Designing a minibinder against a cytochrome c biogenesis protein

A cysteine sits in a loop of the Burkholderiales cytochrome c biogenesis protein, with a valine before it and a tyrosine and two prolines after. This largely nonpolar stretch lay at the heart of the site for a 64-residue minibinder.

The target sequence: MTKHFFRMMHTRHLFQCFIVMAFAWAAFAHAEPTLLEPDQAFQVKVQQRHNDDVTAHFTIADNYYLYRDRMRIAVKDSPGVVIQSVRFPAGIMKQDPNFGRMEIYKNGVVVNIVLKRPAGTQKVTLVTDYQGCEEKTGVCYPPMQKAHTLTLKN

The starting binder: SELEELRREHPEIVEEMIRTGPPLAQLRIALKYGGEDDTEWMSERQRRIVRVAKRFMEILRRLA

The binder's third helix crossed the site, with Q26, I29 and Y33 against the loop around target C140, while binder W41 covered that loop from C140 to P143. All structures here were computed, and the effect of each swap was inferred from a prediction rather than measured. Each mutant was built on, and compared with, the best design so far, called the template.

The first mutant carried P22A, in the third helix, and predicted binding was far stronger. Proline and alanine both rested against target T137, so the contacts don't explain the gain. Alanine's small size may have fitted the spot better. This mutant became the template.

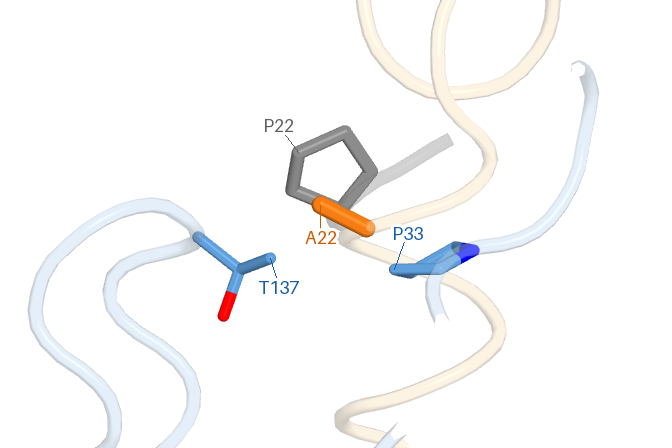
P22A beside target P33 and T137, with the old side chain gray, the new one orange and target residues blue. Dashes in these pictures mark polar contacts in a single prediction; a bond that most other predictions lack is treated as absent in the text.

With I29Q, S43D and R45Y together, predicted affinity fell sharply. Isoleucine had nestled among target L35, V139 and Y141, but the polar glutamine reached only L35. Binder positions 43 and 45 both lost hydrogen bonds to target N98, and binder Y33 lost its bond to target E37, leaving no single culprit.

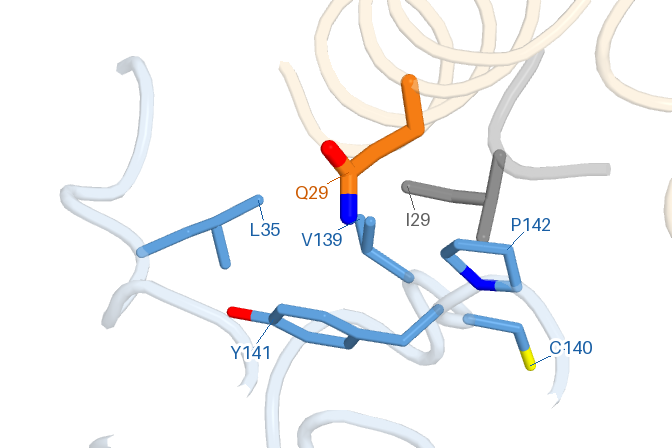
I29Q with target L35, V139 and Y141.

Q26I, I29W and Y33I made predicted binding much weaker. Tryptophan kept the same neighbors at position 29, but the new isoleucines could not replace the hydrogen bonds from Q26 to the target's C140 backbone and from Y33 to target E37. Binder Q46 picked up a bond to that backbone, apparently too little to compensate.

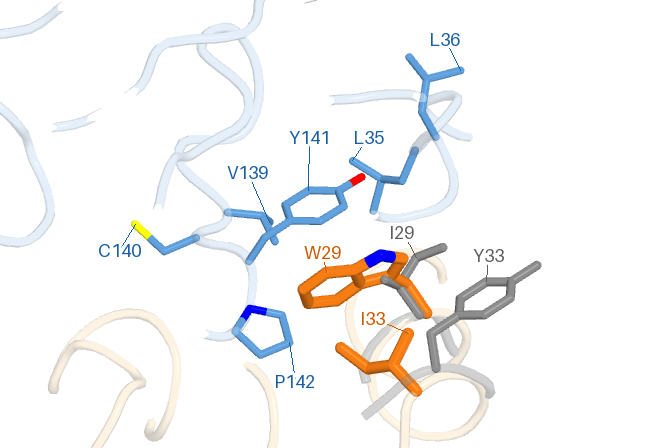
I29W and Y33I near target L35, V139, Y141 and P142, with the old binder laid onto the new pose.

Next came I29Y alone, and predicted affinity dropped steeply. Tyrosine gained a hydrogen bond to the backbone of target L35 and still touched Y141, but gave up V139. A compact, branched hydrocarbon probably fitted this nonpolar patch better than a long aromatic side chain.

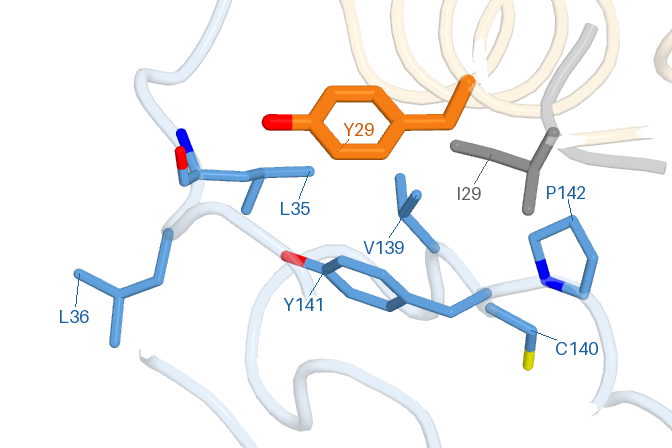
I29Y among target L35, V139 and Y141.

M17I in the second helix, with E44P and L60R in the fourth, raised predicted affinity. None of these positions held a steady target contact in the template or the mutant, although L60 had touched target A24 in the starting design. Binder L24 newly leaned against target E32, suggesting an indirect effect that could not be assigned to one swap. All three joined P22A in the template.

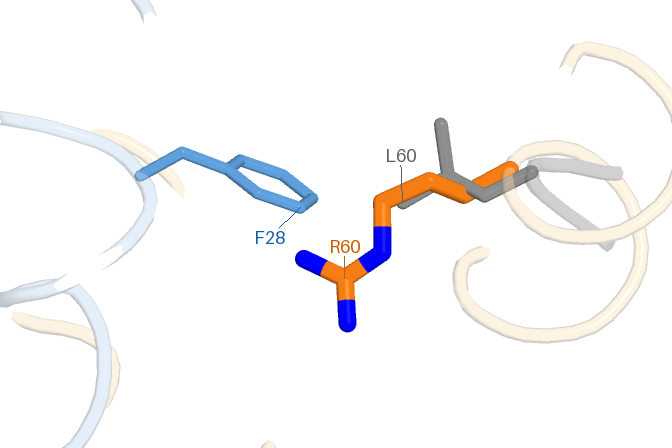
L60R and target F28, with the old binder overlaid on the new pose.

Predicted binding was far weaker with T20L, A22L and L24I. Each position kept its target neighbors, though binder R45 slipped away from target P97. The contacts say little here, but leucine may have been too bulky beside target T137.

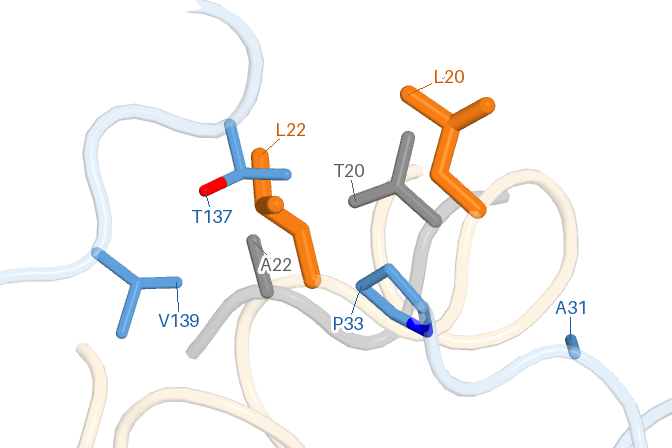
A22L and T20L near target A31, P33 and T137.

The single swap Q26M caused a large fall in predicted affinity. Methionine still lay against target V139, but lacked the amide that had hydrogen-bonded to the C140 backbone. Binder S43 also lost its bond to the target's N98 backbone, and binder R45 left target P97. Glutamine's bond likely helped seat the wider interface.

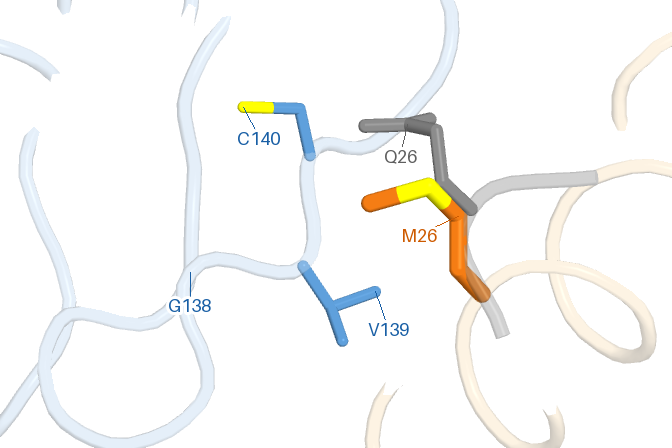
Q26M beside target G138, V139 and C140.

Combining L24T, Q26R and G34N weakened predicted binding greatly. Arginine hydrogen-bonded to target N98 and the G138 backbone instead of C140, and threonine bonded to target E32. Meanwhile position 34 lost its faint touch on target P142, and binder R45 let go of target P97 and N98. The new bonds seemingly could not stand in for the old arrangement.

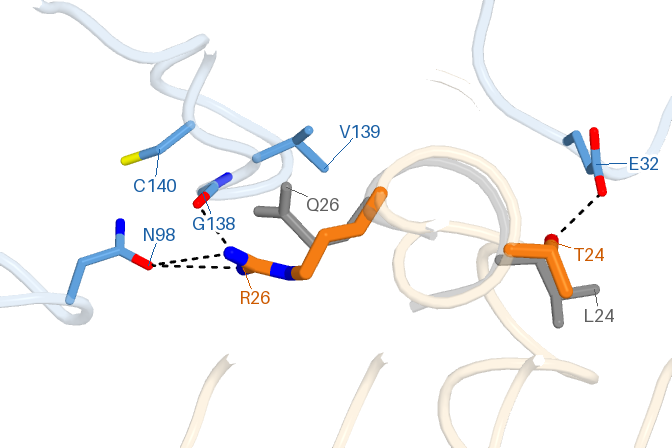
Q26R and L24T with target E32, N98, G138 and C140.

D38N, in a binder loop, left predicted affinity about where it was. Neither side chain had a lasting contact with the target, which may be why removing the charge mattered so little. The template kept D38.

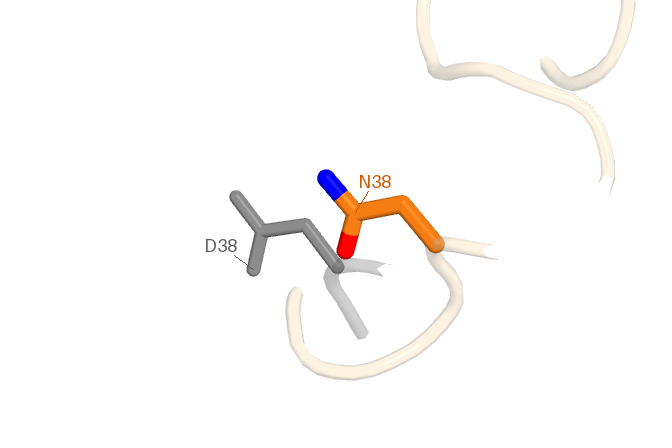
D38N, with no target residue close enough to draw.

Predicted binding also held steady with L24Q. Leucine had rested against target E32, whereas glutamine only grazed it, so that contact probably contributed little. The swap was not carried forward.

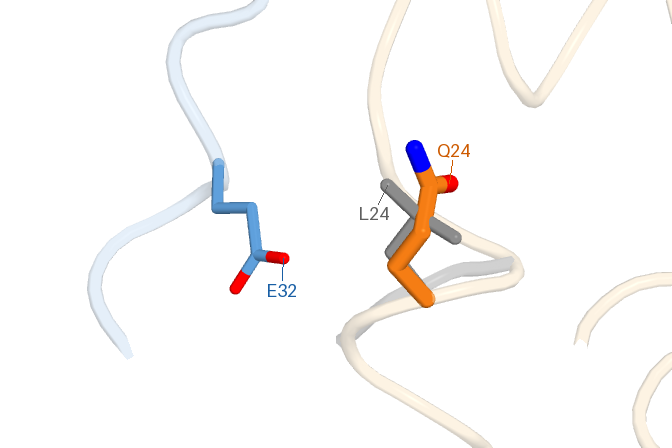
L24Q beside target E32.

A mutant with A22T, K32V and R45M had lower predicted affinity. Threonine stayed against target T137, but valine could not make lysine's salt bridge to target E37, and methionine lost arginine's hold on target P97 and N98. Either loss, or the extra bulk at position 22, could have been responsible.

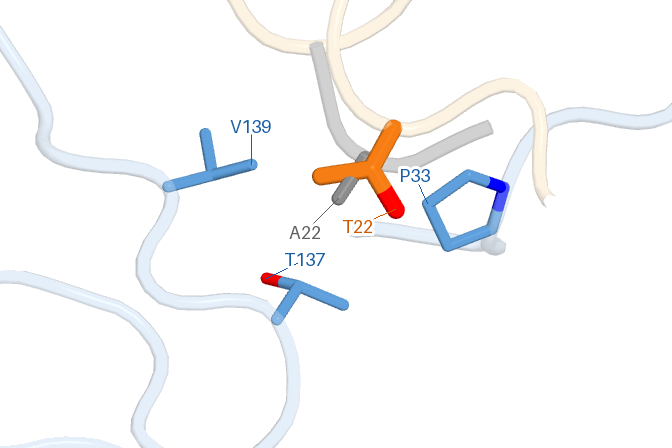
A22T near target P33, T137 and V139.

L24V made no appreciable difference to predicted binding. The smaller valine still reached target E32, another sign that this position was tolerant. Leucine stayed in the template.

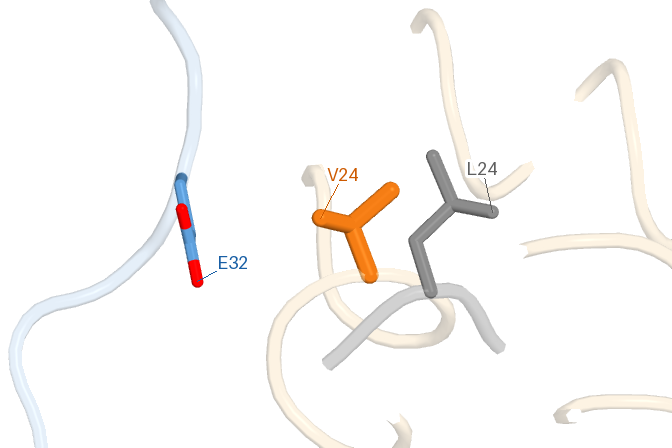
L24V beside target E32.

R28D reversed a charge on the third helix, and predicted affinity plunged. The salt bridge to target E32 vanished and the binder shifted, lifting its A22, L24 and A25 off target T137, E32 and P33, respectively. Arginine had probably anchored this end of the helix, while aspartate may have repelled the glutamate.

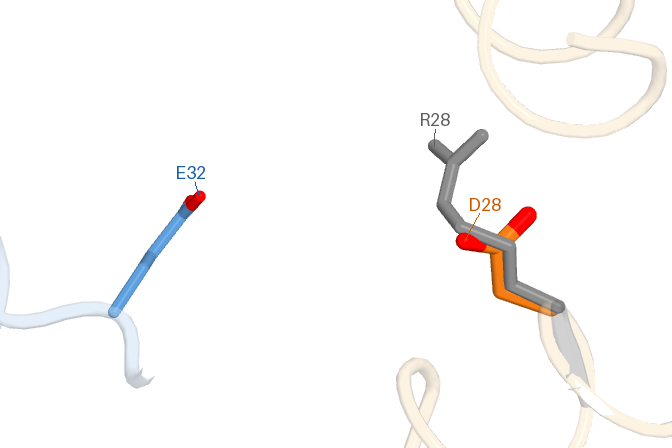
R28D with target E32.

With Y33P, E36P and R60E, predicted binding was weaker. Tyrosine had hydrogen-bonded to target E37 and lain against P38 and P142; proline, which tends to disrupt helices, kept none of this. Binder I29 also moved off target L35 and V139 and onto P142. Positions 36 and 60 had no steady contacts either way, making Y33P the likeliest cause, though it was not tested alone.

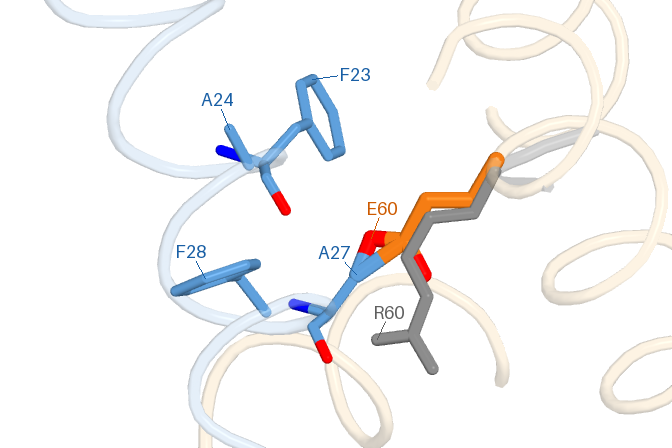
R60E and target F23, A24, A27 and F28, with the old binder laid onto the new pose.

A25E, I29F and R60E sent predicted affinity far down. Position 25 traded target P33 for L35, while phenylalanine kept target V139 and Y141 but lost L35. The links from binder R28 to target E32 and from binder Y33 to target E37 broke too, perhaps because the larger side chains crowded the helix face.

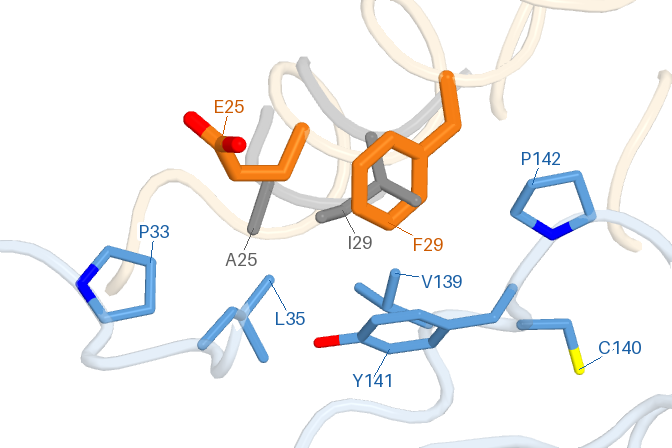
I29F and A25E with target P33, L35, V139 and Y141.

For G21S, K32A and Y33S, predicted binding was much weaker. The shorter side chains at 32 and 33 lost both the salt bridge and the hydrogen bond to target E37. Position 21 no longer brushed the target, and binder L24, A25 and R28 lost their contacts with target E32 and P33, so the damage ran along the helix.

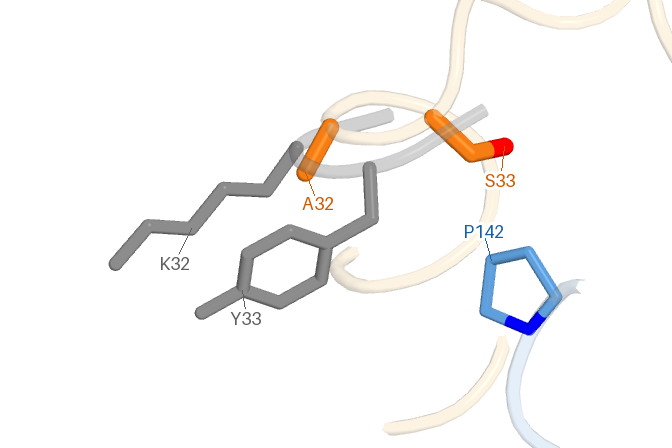
Y33S and K32A near target P142, with the old binder overlaid on the new pose.

E16L, A25R and R60M together lowered predicted affinity by a wide margin. Arginine gained a salt bridge to target E32 and touched L35, but abandoned alanine's contact with target P33. Position 16 lost only a glancing contact with target T137, and position 60 had no steady one to lose. As with A25E, size at position 25 was a plausible but unproven cause.

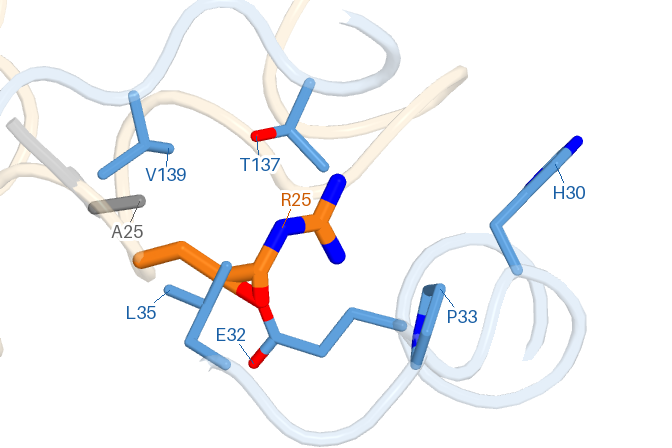
A25R among target E32, P33 and L35.

The best design overall carried M17I, P22A, E44P and L60R, and its predicted binding was far stronger than the starting binder's, with a confidently modelled interface.

Its sequence: SELEELRREHPEIVEEIIRTGAPLAQLRIALKYGGEDDTEWMSPRQRRIVRVAKRFMEIRRRLA

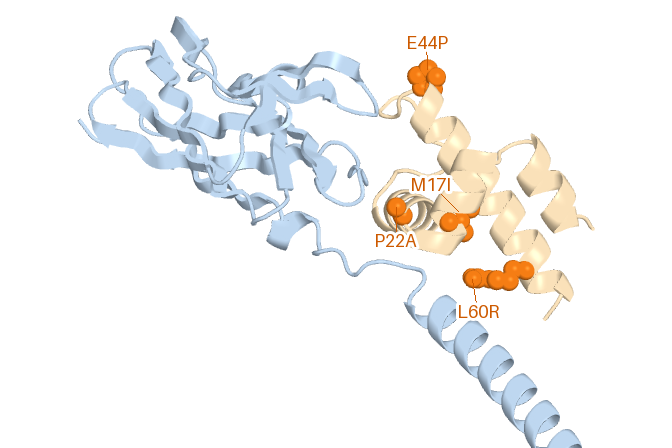
The final complex, with the target pale blue, the binder pale orange and the side chains changed from the start as orange spheres.

The predictions favored a closely fitting third helix. Single swaps gave the clearest support to alanine at 22 against target T137, glutamine at 26 bonding to the target's C140 backbone, arginine at 28 pairing with target E32, and isoleucine at 29 among target L35, V139 and Y141. Combined swaps suggested keeping a small residue at 25, with lysine at 32 and tyrosine at 33 to hold target E37, and serine at 43 and arginine at 45 to hydrogen-bond with target N98. Binder W41 and Q46 also lay against the cysteine loop, but were never varied.

Positions 24 and 38 had room for change. Elsewhere, the predictions argued against bulk at 22 or 25, aromatic or polar replacements at 29, a negative charge facing target E32, and giving up the glutamine at 26, even for a side chain that made new hydrogen bonds.